Nanobody replacements against a bacterial molecular ruler co-factor for RNA

The site on this target, a bacterial protein described as a molecular ruler co-factor for RNA, posed a mixed chemical problem. Methionine and alanine side chains lay among exposed backbone groups and several arginines, so a binder had to cover nonpolar surface without leaving polar groups buried and unpaired.

Target sequence: MVRKRVPLRMCAGCGEMKPKKELVRVVKAPDQKDEDGRVVRPGEISLDPTGRKPGRGAYVCRDINCLRAARKARRLERAFSCQIPAEVYDRLEEEIGK

Starting nanobody (VHH) sequence: EVQLVESGGGLVQPGGSLRLSCVGSGRNISDYTLGWYRQAPGQEPEFLARIIDGDDTRYADSVKGRFTISRDLAKSTVYLQMDYLKPEDTAVYYCNAARFETMEAAWGQGTQVTVSS

A model of the two together, with the target as the first chain:
């Protein structure tokens, strides 16, 4: 089947399955932890245009409206299991919008 | 992992109706974004509809007003009601289940819908 030859991912904004080339990855880098497993420095959340950054990923369309929909629905927070400050979202929106 | 099986496809005359079913097993489908897609020979896959949390629905413009997605959690089933069918609706129809948290996605094997006089 043609769809299985092209890796598809769900957009966190619109919920449609799309080829990865139509999406941009948002990544939460791994947390830095101490010897007791306590988080010393939380992993950074950023865009990952090459798909090569380590960490937990989610995908959105290359359309600011999809990032805003994901923000409104708190879907990145659920995907990363963490709170995301407004300033982080503002930076992501600027990067997608150029 | 969730497993999906479509049924309800077949041959129907233009203007007719069909109801597709997609039964999920292995995992609770309530945790998934559920959707329907189709692919005709020689064409790219086409999004039709998806449903989130039972009440957040989206439809492709080509089927809006004619197709309705719904689900029944007690039966672990997602449906696509298709009305006013046209020859251009002829395709293999696939259901899909995906989770935002894991990038996990599952697809059914497909069910053929043929609209022809």
């Amino acid at each position: 089947m043609v769809r299985k030859r092209v890796p598809l991912r769900m957009c966190a904004g619109c919920g449609e399955m799309k080829p990865k080339k139509e999406l941009v990855r948002v990544v939460k880098a791994p947390d830095q932890k101490d010897e007791d497993g306590r988080v010393v420095r939380p992993g950074e959340i950023s865009l990952d245009p090459t798909g090569r950054k380590p960490g937990r990923g989610a995908y959105v369309c290359r359309d600011i409206n999809c990032l805003r929909a994901a923000r409104k629905a708190r879907r990145l927070e659920r995907a990363f299991s963490c709170q995301i400050p407004a300033e982080v979202y503002d930076r992501l929106e600027e990067e997608i919008g150029k | 992992e969730v497993q999906l099986v479509e049924s309800g496809g077949g041959l129907v005359q233009p203007g007719g109706s069909l109801r597709l079913s997609c039964v999920g097993s292995g995992r609770n489908i309530s945790d998934y974004t559920l959707g329907w897609y189709r692919q005709a020979p020689g064409q790219e896959p086409e999004f039709l509809a998806r449903i989130i949390d039972g009440d957040d629905t989206r439809y492709a413009d080509s089927v809006k007003g004619r197709f309705t997605i719904s689900r029944d959690l007690a039966k672990s089933t997602v449906y696509l009601q298709m009305d006013y069918l046209k020859p251009e609706d002829t395709a293999v129809y696939y259901c899909n289940a995906a989770r935002f948290e894991t990038m996990e996605a599952a697809w059914g094997q497909g069910t053929q819908v043929t609209v022809s006089s």

All structures and binding outcomes described here were computed, not measured. Residues were numbered sequentially along each chain, without an antibody scheme. At each step, a script made replacements in the parent sequence, meaning the best nanobody so far, which was kept unless the variant outscored it. Replaced residues always belonged to the binder, and the residues they touched to the target.

1. Arg50 to Met, Ile52 to Gln and Arg58 to Phe were combined in CDR2. Arg50 had hydrogen-bonded to the backbone of target Cys14, while Ile52 had grazed Arg75 and Arg58 had grazed Cys14 and Glu16. The variant scored far below the parent. No reliable binding arrangement emerged, and the loss could not be assigned to any one replacement.

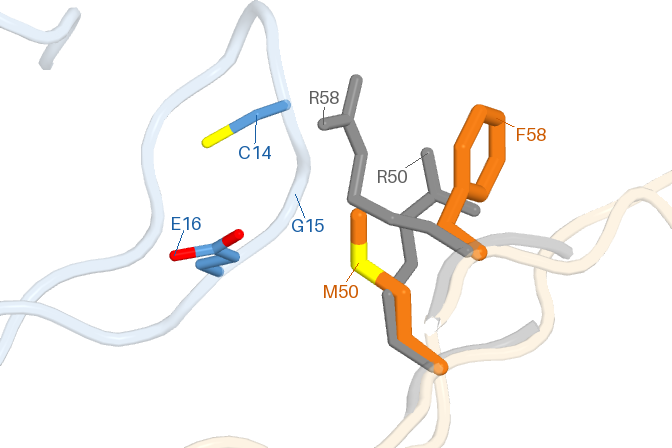
Binder Arg50 to Met and Arg58 to Phe, overlaid on the parent's pose, with old side chains in gray, new ones in orange and target Cys14, Gly15 and Glu16 in blue. In every panel, a dashed line is a polar contact in that particular model; the text counts only contacts that most of the models share.

2. Thr33 to Lys in CDR1 accompanied Ile52 to Leu and Asp56 to Leu in CDR2. Thr33 had lightly touched target Met10 and Gly15, Ile52 had grazed Arg75, and Asp56 had no stable partner. The result was a predicted loss. None of the new side chains engaged the target. Binder Trp107 gained contact with Val6, but the Arg50 hydrogen bond and some packing against target Met1 and Met17 disappeared, which may have outweighed it.

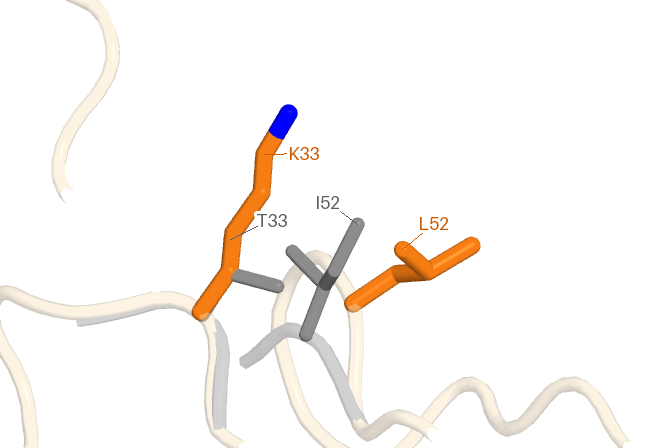
Binder Thr33 to Lys and Ile52 to Leu, with the parent overlaid on the new pose and no target residue near enough to draw.

3. Arg50 to Ser was joined by Phe100 to Ser and Glu101 to Phe in CDR3. Arg50 had bonded to the target's Cys14 backbone, Phe100 had rested against Met10, Ala12 and Arg75, and Glu101 had skimmed Arg78 and Ala79. Predicted binding was essentially unchanged. Ser50 lost the hydrogen bond and Ser100 kept only Met10 and Ala12, but Phe101 lay against Arg78 and Ala79. Binder Ile52 also settled onto Cys14 and Gly15, and binder Asp53 formed a salt bridge with Arg75, so gains plausibly offset losses.

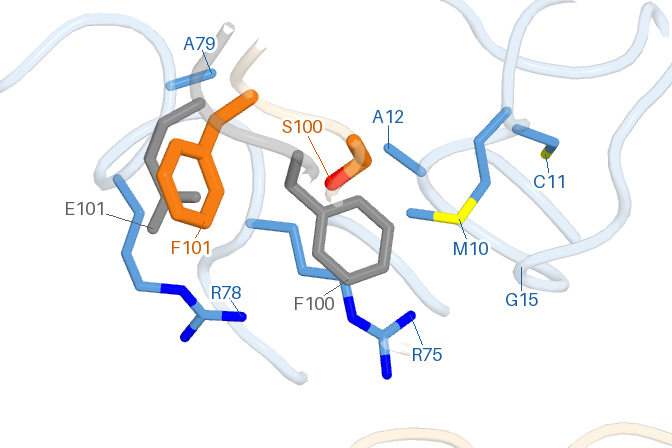
Binder Phe100 to Ser and Glu101 to Phe beside target Met10, Ala12, Arg75, Arg78 and Ala79.

4. Arg50 to Lys alone exchanged the side chain bonded to the target's Cys14 backbone. The variant scored about level with the parent. Lys50 kept that bond and lay against Gly15, suggesting that another cationic donor could do the same job. Elsewhere, binder Asp53 paired with Arg75 and Arg78, while binder Tyr94 left Met1.

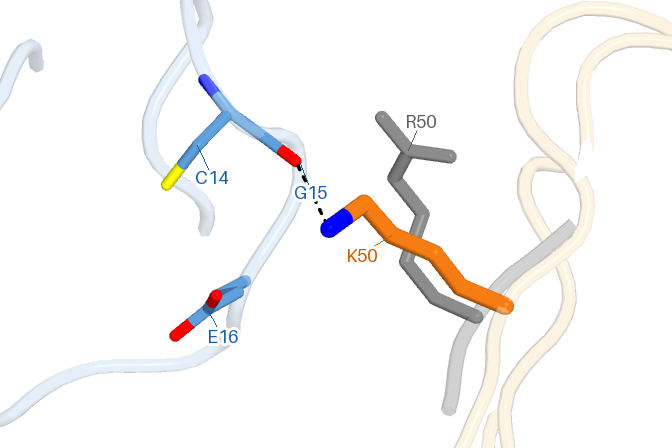
Binder Arg50 to Lys beside target Cys14, Gly15 and Glu16.

5. Phe100 to Met replaced the CDR3 ring that had covered target Met10, Ala12 and Arg75. This was predicted to diminish binding greatly. The nanobody could no longer be placed with confidence. With nothing else changed, a flexible thioether was presumably a poor substitute for the broad, rigid packing face of the ring.

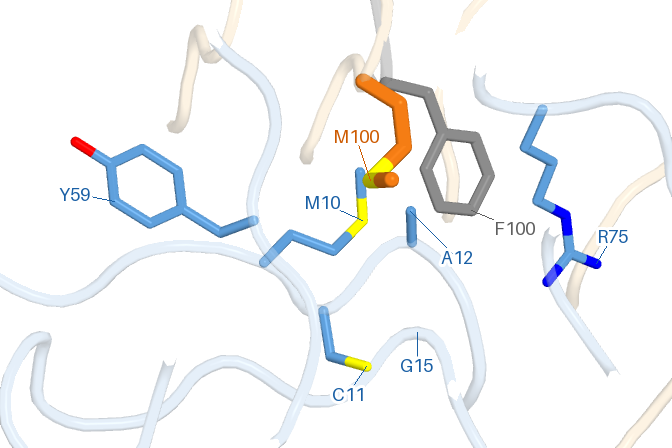
Binder Phe100 to Met, overlaid on the parent's pose, near target Met10, Ala12, Tyr59 and Arg75.

6. Thr33 to Ala, Arg99 to Gly and Phe100 to Tyr altered CDR1 and CDR3 around target Met10, which the first two had brushed and Phe100 had covered. The variant was a poorer predicted binder. Its placement was uncertain, so contacts offered no explanation, although glycine might have loosened the loop just before the aromatic residue.

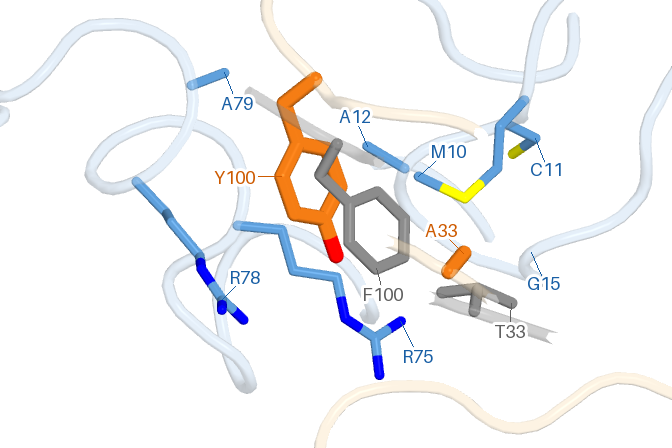
Binder Phe100 to Tyr and Thr33 to Ala near target Met10, Ala12, Gly15 and Arg75.

7. Phe100 to Trp and Glu101 to Phe enlarged adjacent CDR3 residues. The first had lain against target Met10, Ala12 and Arg75, and the second had just reached Arg78 and Ala79. A large predicted loss followed, with no dependable model of the complex. Because Phe101 had been tolerated beside serine in step 3, tryptophan or the combined bulk was the likelier cause.

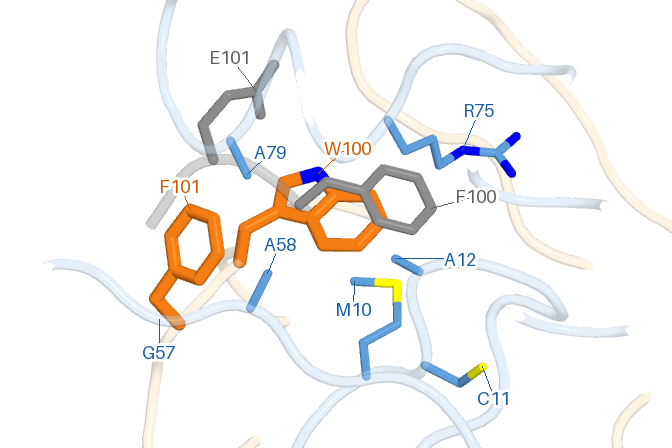
Binder Phe100 to Trp and Glu101 to Phe near target Met10, Ala12, Gly57, Ala58 and Arg75.

8. Asp56 to Thr changed a CDR2 residue that had no lasting contact with the target. The variant scored below the parent. Thr56 found no partner either. Binder Arg50 and Asp53 gained polar contacts, while binder Tyr94 and Asn96 left Met1 and Met17, respectively. These shifts did not clearly explain the result; removing a negative charge may have reduced attraction to the basic target.

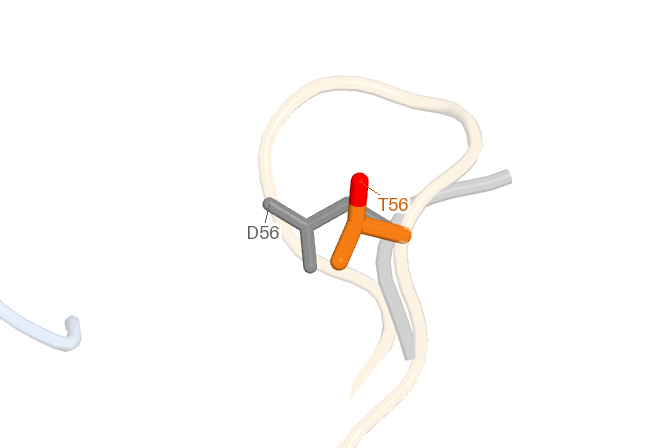
Binder Asp56 to Thr, with the parent overlaid on the new pose and no target residue within drawing range.

9. Ile52 to Asp, Phe100 to Ser and Glu101 to Met were made together. Ile52 had grazed target Arg75, Phe100 had covered Met10, Ala12 and Arg75, and Glu101 had skimmed Arg78 and Ala79. The variant was a far poorer predicted binder and had no well-defined pose. Unlike in step 3, Ser100 had no aromatic neighbor to compensate, though Asp52 could also have contributed.

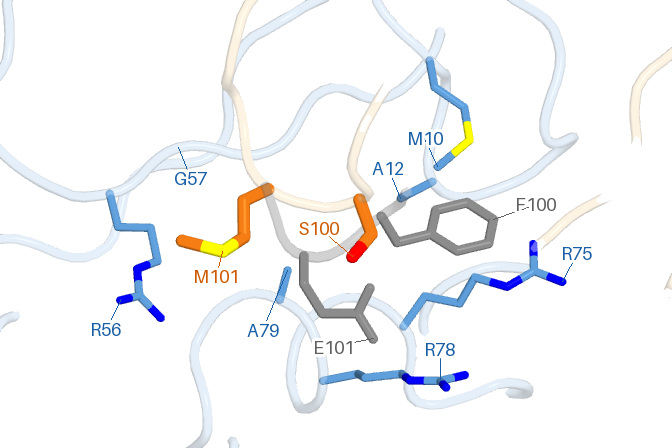
Binder Phe100 to Ser and Glu101 to Met near target Met10, Ala12, Arg56, Arg75 and Arg78.

10. Phe100 to Lys and Glu101 to Asp changed the ring over target Met10, Ala12 and Arg75 and the acid near Arg78 and Ala79. The pair was predicted to diminish binding sharply, and the geometry of the complex was unresolved. Lysine probably suited neither the nonpolar patch nor the positive charges bordering it, but it was not tested alone.

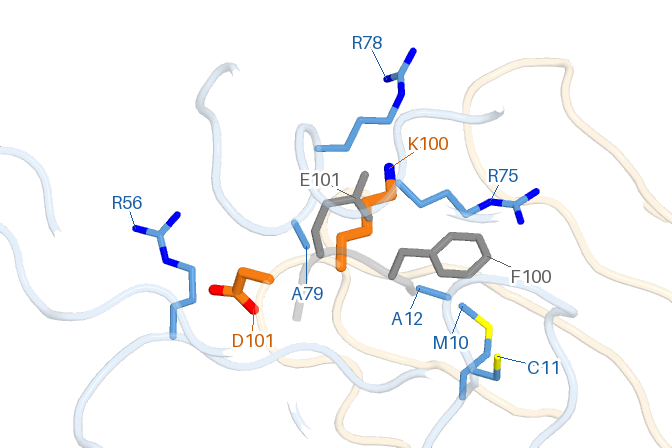
Binder Phe100 to Lys and Glu101 to Asp near target Met10, Ala12, Arg75 and Arg78.

11. Thr33 to Tyr, Arg50 to Asp and Phe100 to Tyr spanned all three CDRs. Thr33 had brushed target Met10 and Gly15, Arg50 had bonded to Cys14, and Phe100 had covered Met10, Ala12 and Arg75. The predicted loss was large, and no trustworthy pose remained. Aspartate's inability to donate a side-chain hydrogen bond, its reversed charge or crowding by Tyr33 could each have mattered.

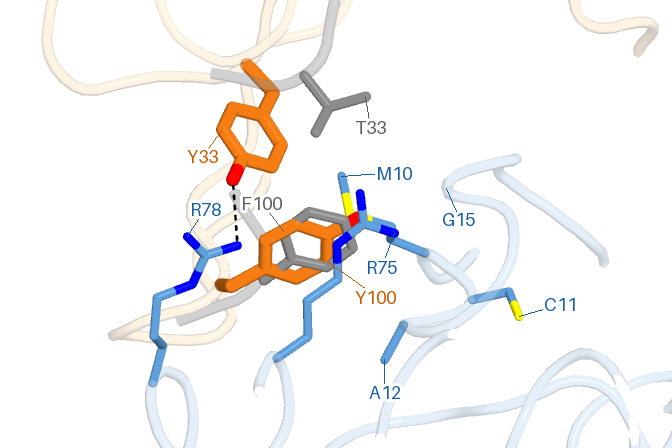
Binder Phe100 to Tyr and Thr33 to Tyr near target Met10, Ala12, Gly15 and Arg75.

12. Glu104 to Gly and Ala105 to Gly removed side chains late in CDR3. Glu104 had lacked a stable partner, whereas Ala105 had rested on target Met17. The pair was predicted to boost binding, and this variant became the parent sequence. Gly104 lightly touched Leu8, Arg9 and Met17, and Gly105 only grazed Met17. The small size and conformational freedom of glycine may have let the loop backbone approach the target more closely.

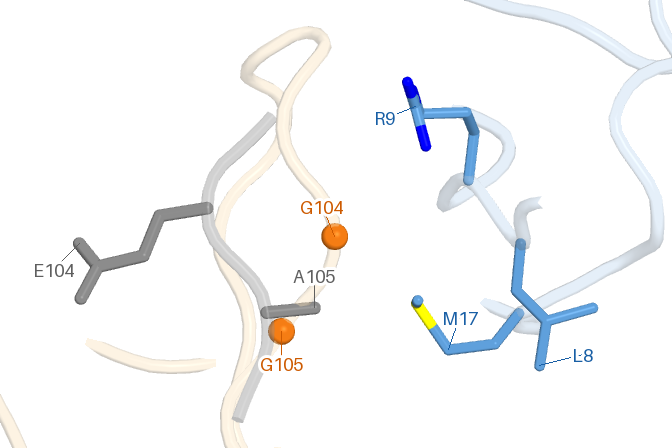
Binder Glu104 to Gly and Ala105 to Gly beside target Leu8, Arg9 and Met17.

13. Phe100 to Glu, Thr102 to Gln and Gly105 to Met were introduced into the new CDR3. Phe100 had covered target Met10, Ala12 and Arg75, Thr102 had leaned on Tyr59, and Gly105 had grazed Met17. The variant scored far below its parent and could not be positioned reliably. Placing a carboxylate on the nonpolar patch was one plausible cost, despite the nearby arginines.

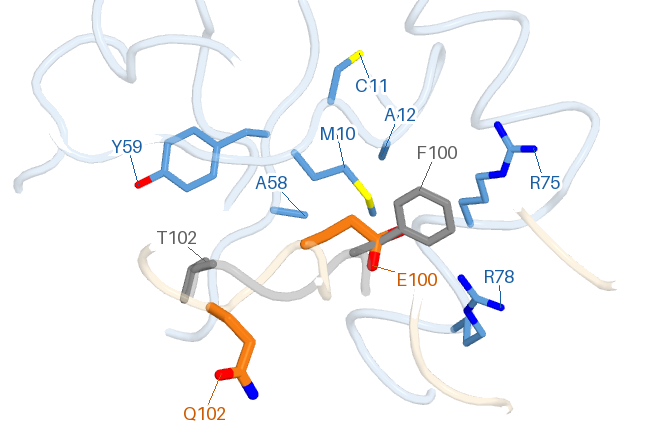
Binder Phe100 to Glu and Thr102 to Gln near target Met10, Ala12, Tyr59 and Arg75.

14. Asn96 to Gln, Ala98 to Val and Phe100 to Trp each enlarged a CDR3 residue facing target Met10. Asn96 had touched it and Met17 only lightly, while the others had sat against it. The outcome was a large predicted loss, without a credible pose. Overfilling the space around Met10 seemed likely, consistent with the tryptophan variant in step 7.

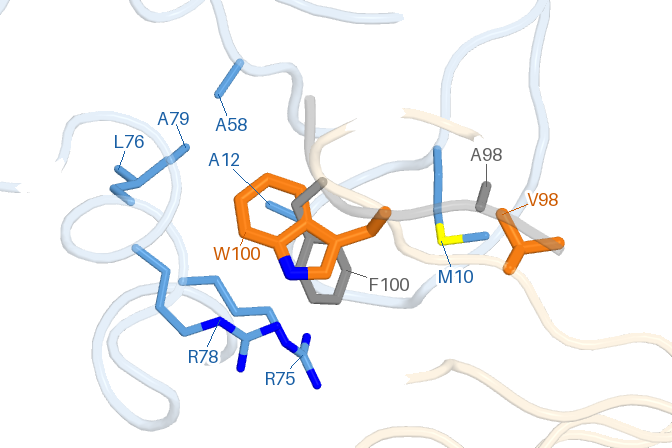
Binder Phe100 to Trp and Ala98 to Val near target Met10, Ala12, Ala58, Arg75 and Ala79.

15. Arg99 to Leu and Thr102 to Asp changed CDR3 residues that had, respectively, brushed target Met10 and leaned on Tyr59. This made a much poorer predicted binder, whose contacts could not be established. The cost of stripping water from aspartate beside Tyr59, or an altered loop shape, might have been responsible.

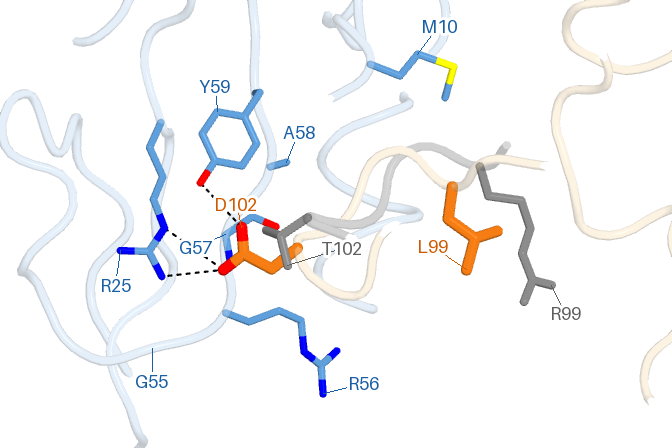
Binder Thr102 to Asp and Arg99 to Leu near target Met10, Arg25, Gly57 and Tyr59.

16. Arg50 to Thr shortened the CDR2 side chain that had bonded to the target's Cys14 backbone and lain against Gly15. The variant scored above the parent and was carried forward. Thr50 only skimmed those residues, but binder Ile52 now packed against both, and binder Asp53 formed a salt bridge with Arg75. The same contacts had accompanied Ser50 in step 3, suggesting that a small neutral residue let the rest of CDR2 settle closer.

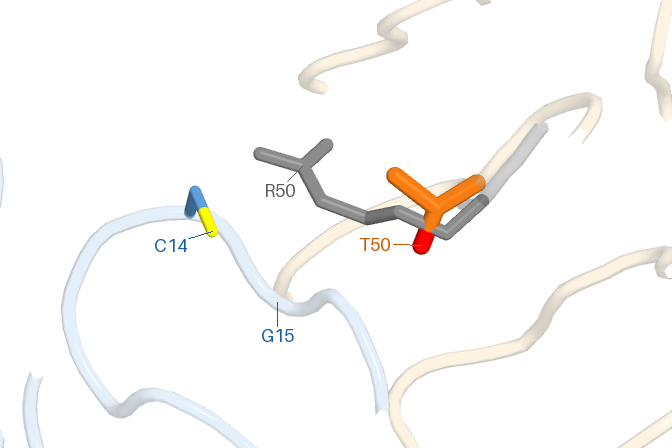
Binder Arg50 to Thr beside target Cys14 and Gly15.

17. Thr50 to Arg, a reversion, was combined with Ile52 to Phe and Arg58 to Thr. Thr50 had skimmed target Cys14 and Gly15, and Ile52 had packed against them. In this parent, Arg58 had bonded to the Cys14 backbone and formed a salt bridge with Glu16. The result was a predicted gain, and the variant became the parent sequence. In a shifted pose, Phe52 covered Met10, Ala12 and Arg75, Arg50 contacted Met10 and bonded to the Gly15 backbone, and Thr58 rested on Cys14. Binder Asp56 paired with Arg75 and Arg78, while the salt bridges from binder Asp53 to Arg75 and binder Glu101 to Arg78 were lost. A second ring on the nonpolar patch may have helped, although no replacement was isolated.

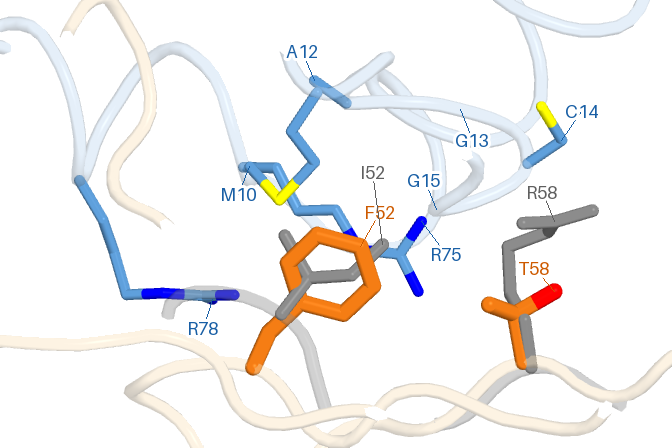
Binder Ile52 to Phe and Arg58 to Thr, with the parent overlaid on the new pose, near target Met10, Ala12, Cys14 and Arg75.

18. Phe100 to Tyr was paired with Gly105 to Pro. Phe100 had by now contacted target Ala58 and Ala79 as well as Met10, Ala12 and Arg75, while Gly105 had no persistent contact. Predicted binding stayed about the same, and the parent was retained. Tyr100 kept the same partners, suggesting room for its hydroxyl. Pro105 met Met17 and binder Glu101 gained a backbone hydrogen bond to Arg9. These gains were perhaps cancelled as binder Gly104 lost its backbone bond to Leu8 and binder Trp107 left Met17.

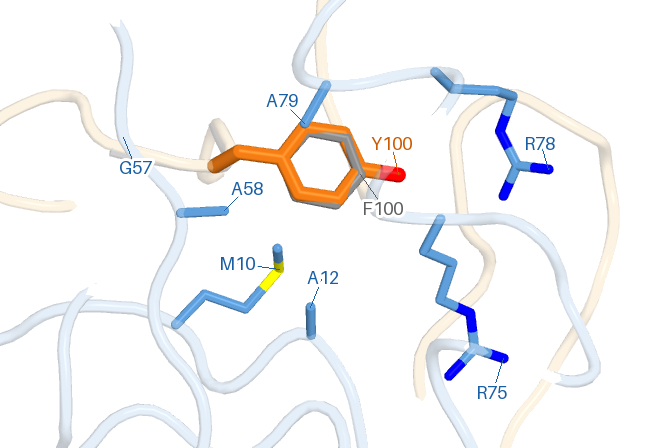
Binder Phe100 to Tyr beside target Met10, Ala12, Ala58, Arg75 and Ala79.

The best design came from step 17 and was a far better predicted binder than the starting nanobody, with a confidently modelled interface. It carried Ile52 to Phe, Arg58 to Thr, Glu104 to Gly and Ala105 to Gly.

Final sequence: EVQLVESGGGLVQPGGSLRLSCVGSGRNISDYTLGWYRQAPGQEPEFLARIFDGDDTTYADSVKGRFTISRDLAKSTVYLQMDYLKPEDTAVYYCNAARFETMGGAWGQGTQVTVSS

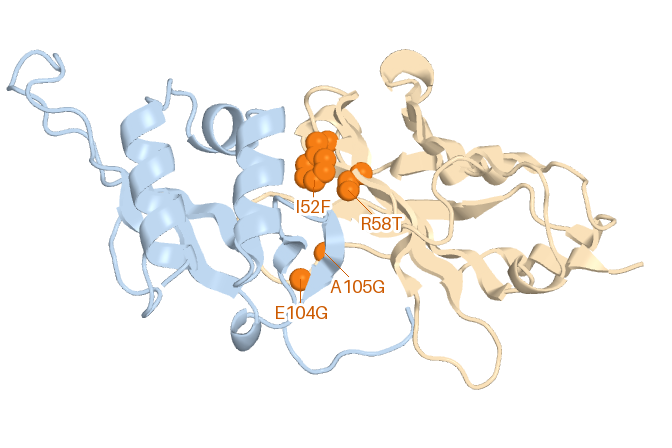
The whole final complex, with the target in pale blue, the binder in pale orange and side chains differing from the start as orange spheres.

Overall, the predictions favored aromatic rings at binder positions 52 and 100, covering target Met10, Ala12 and Arg75. Acidic residues complemented the basic rim: binder Asp53 paired with Arg78, Asp56 with Arg75 and Arg78, and Glu101 with Arg25. Glycines were favored together at binder positions 104 and 105, with Gly104 bonding backbone to backbone with target Leu8. Binder position 50 accepted either a cationic hydrogen-bond donor or a small hydroxyl side chain, and a compact threonine at 58 sufficed against target Cys14. The framework aromatics Tyr37, Phe47 and Trp107, which were never varied, covered the target from Gly15 to Met17.

The predictions disfavored methionine at binder position 100 and the exchange of Asp56 for a neutral residue. Combinations that put tryptophan or a charge at 100, added bulk at 33, 96 or 98, or replaced Arg99 or Thr102 also scored below their parents, although the individual contributions remained unresolved.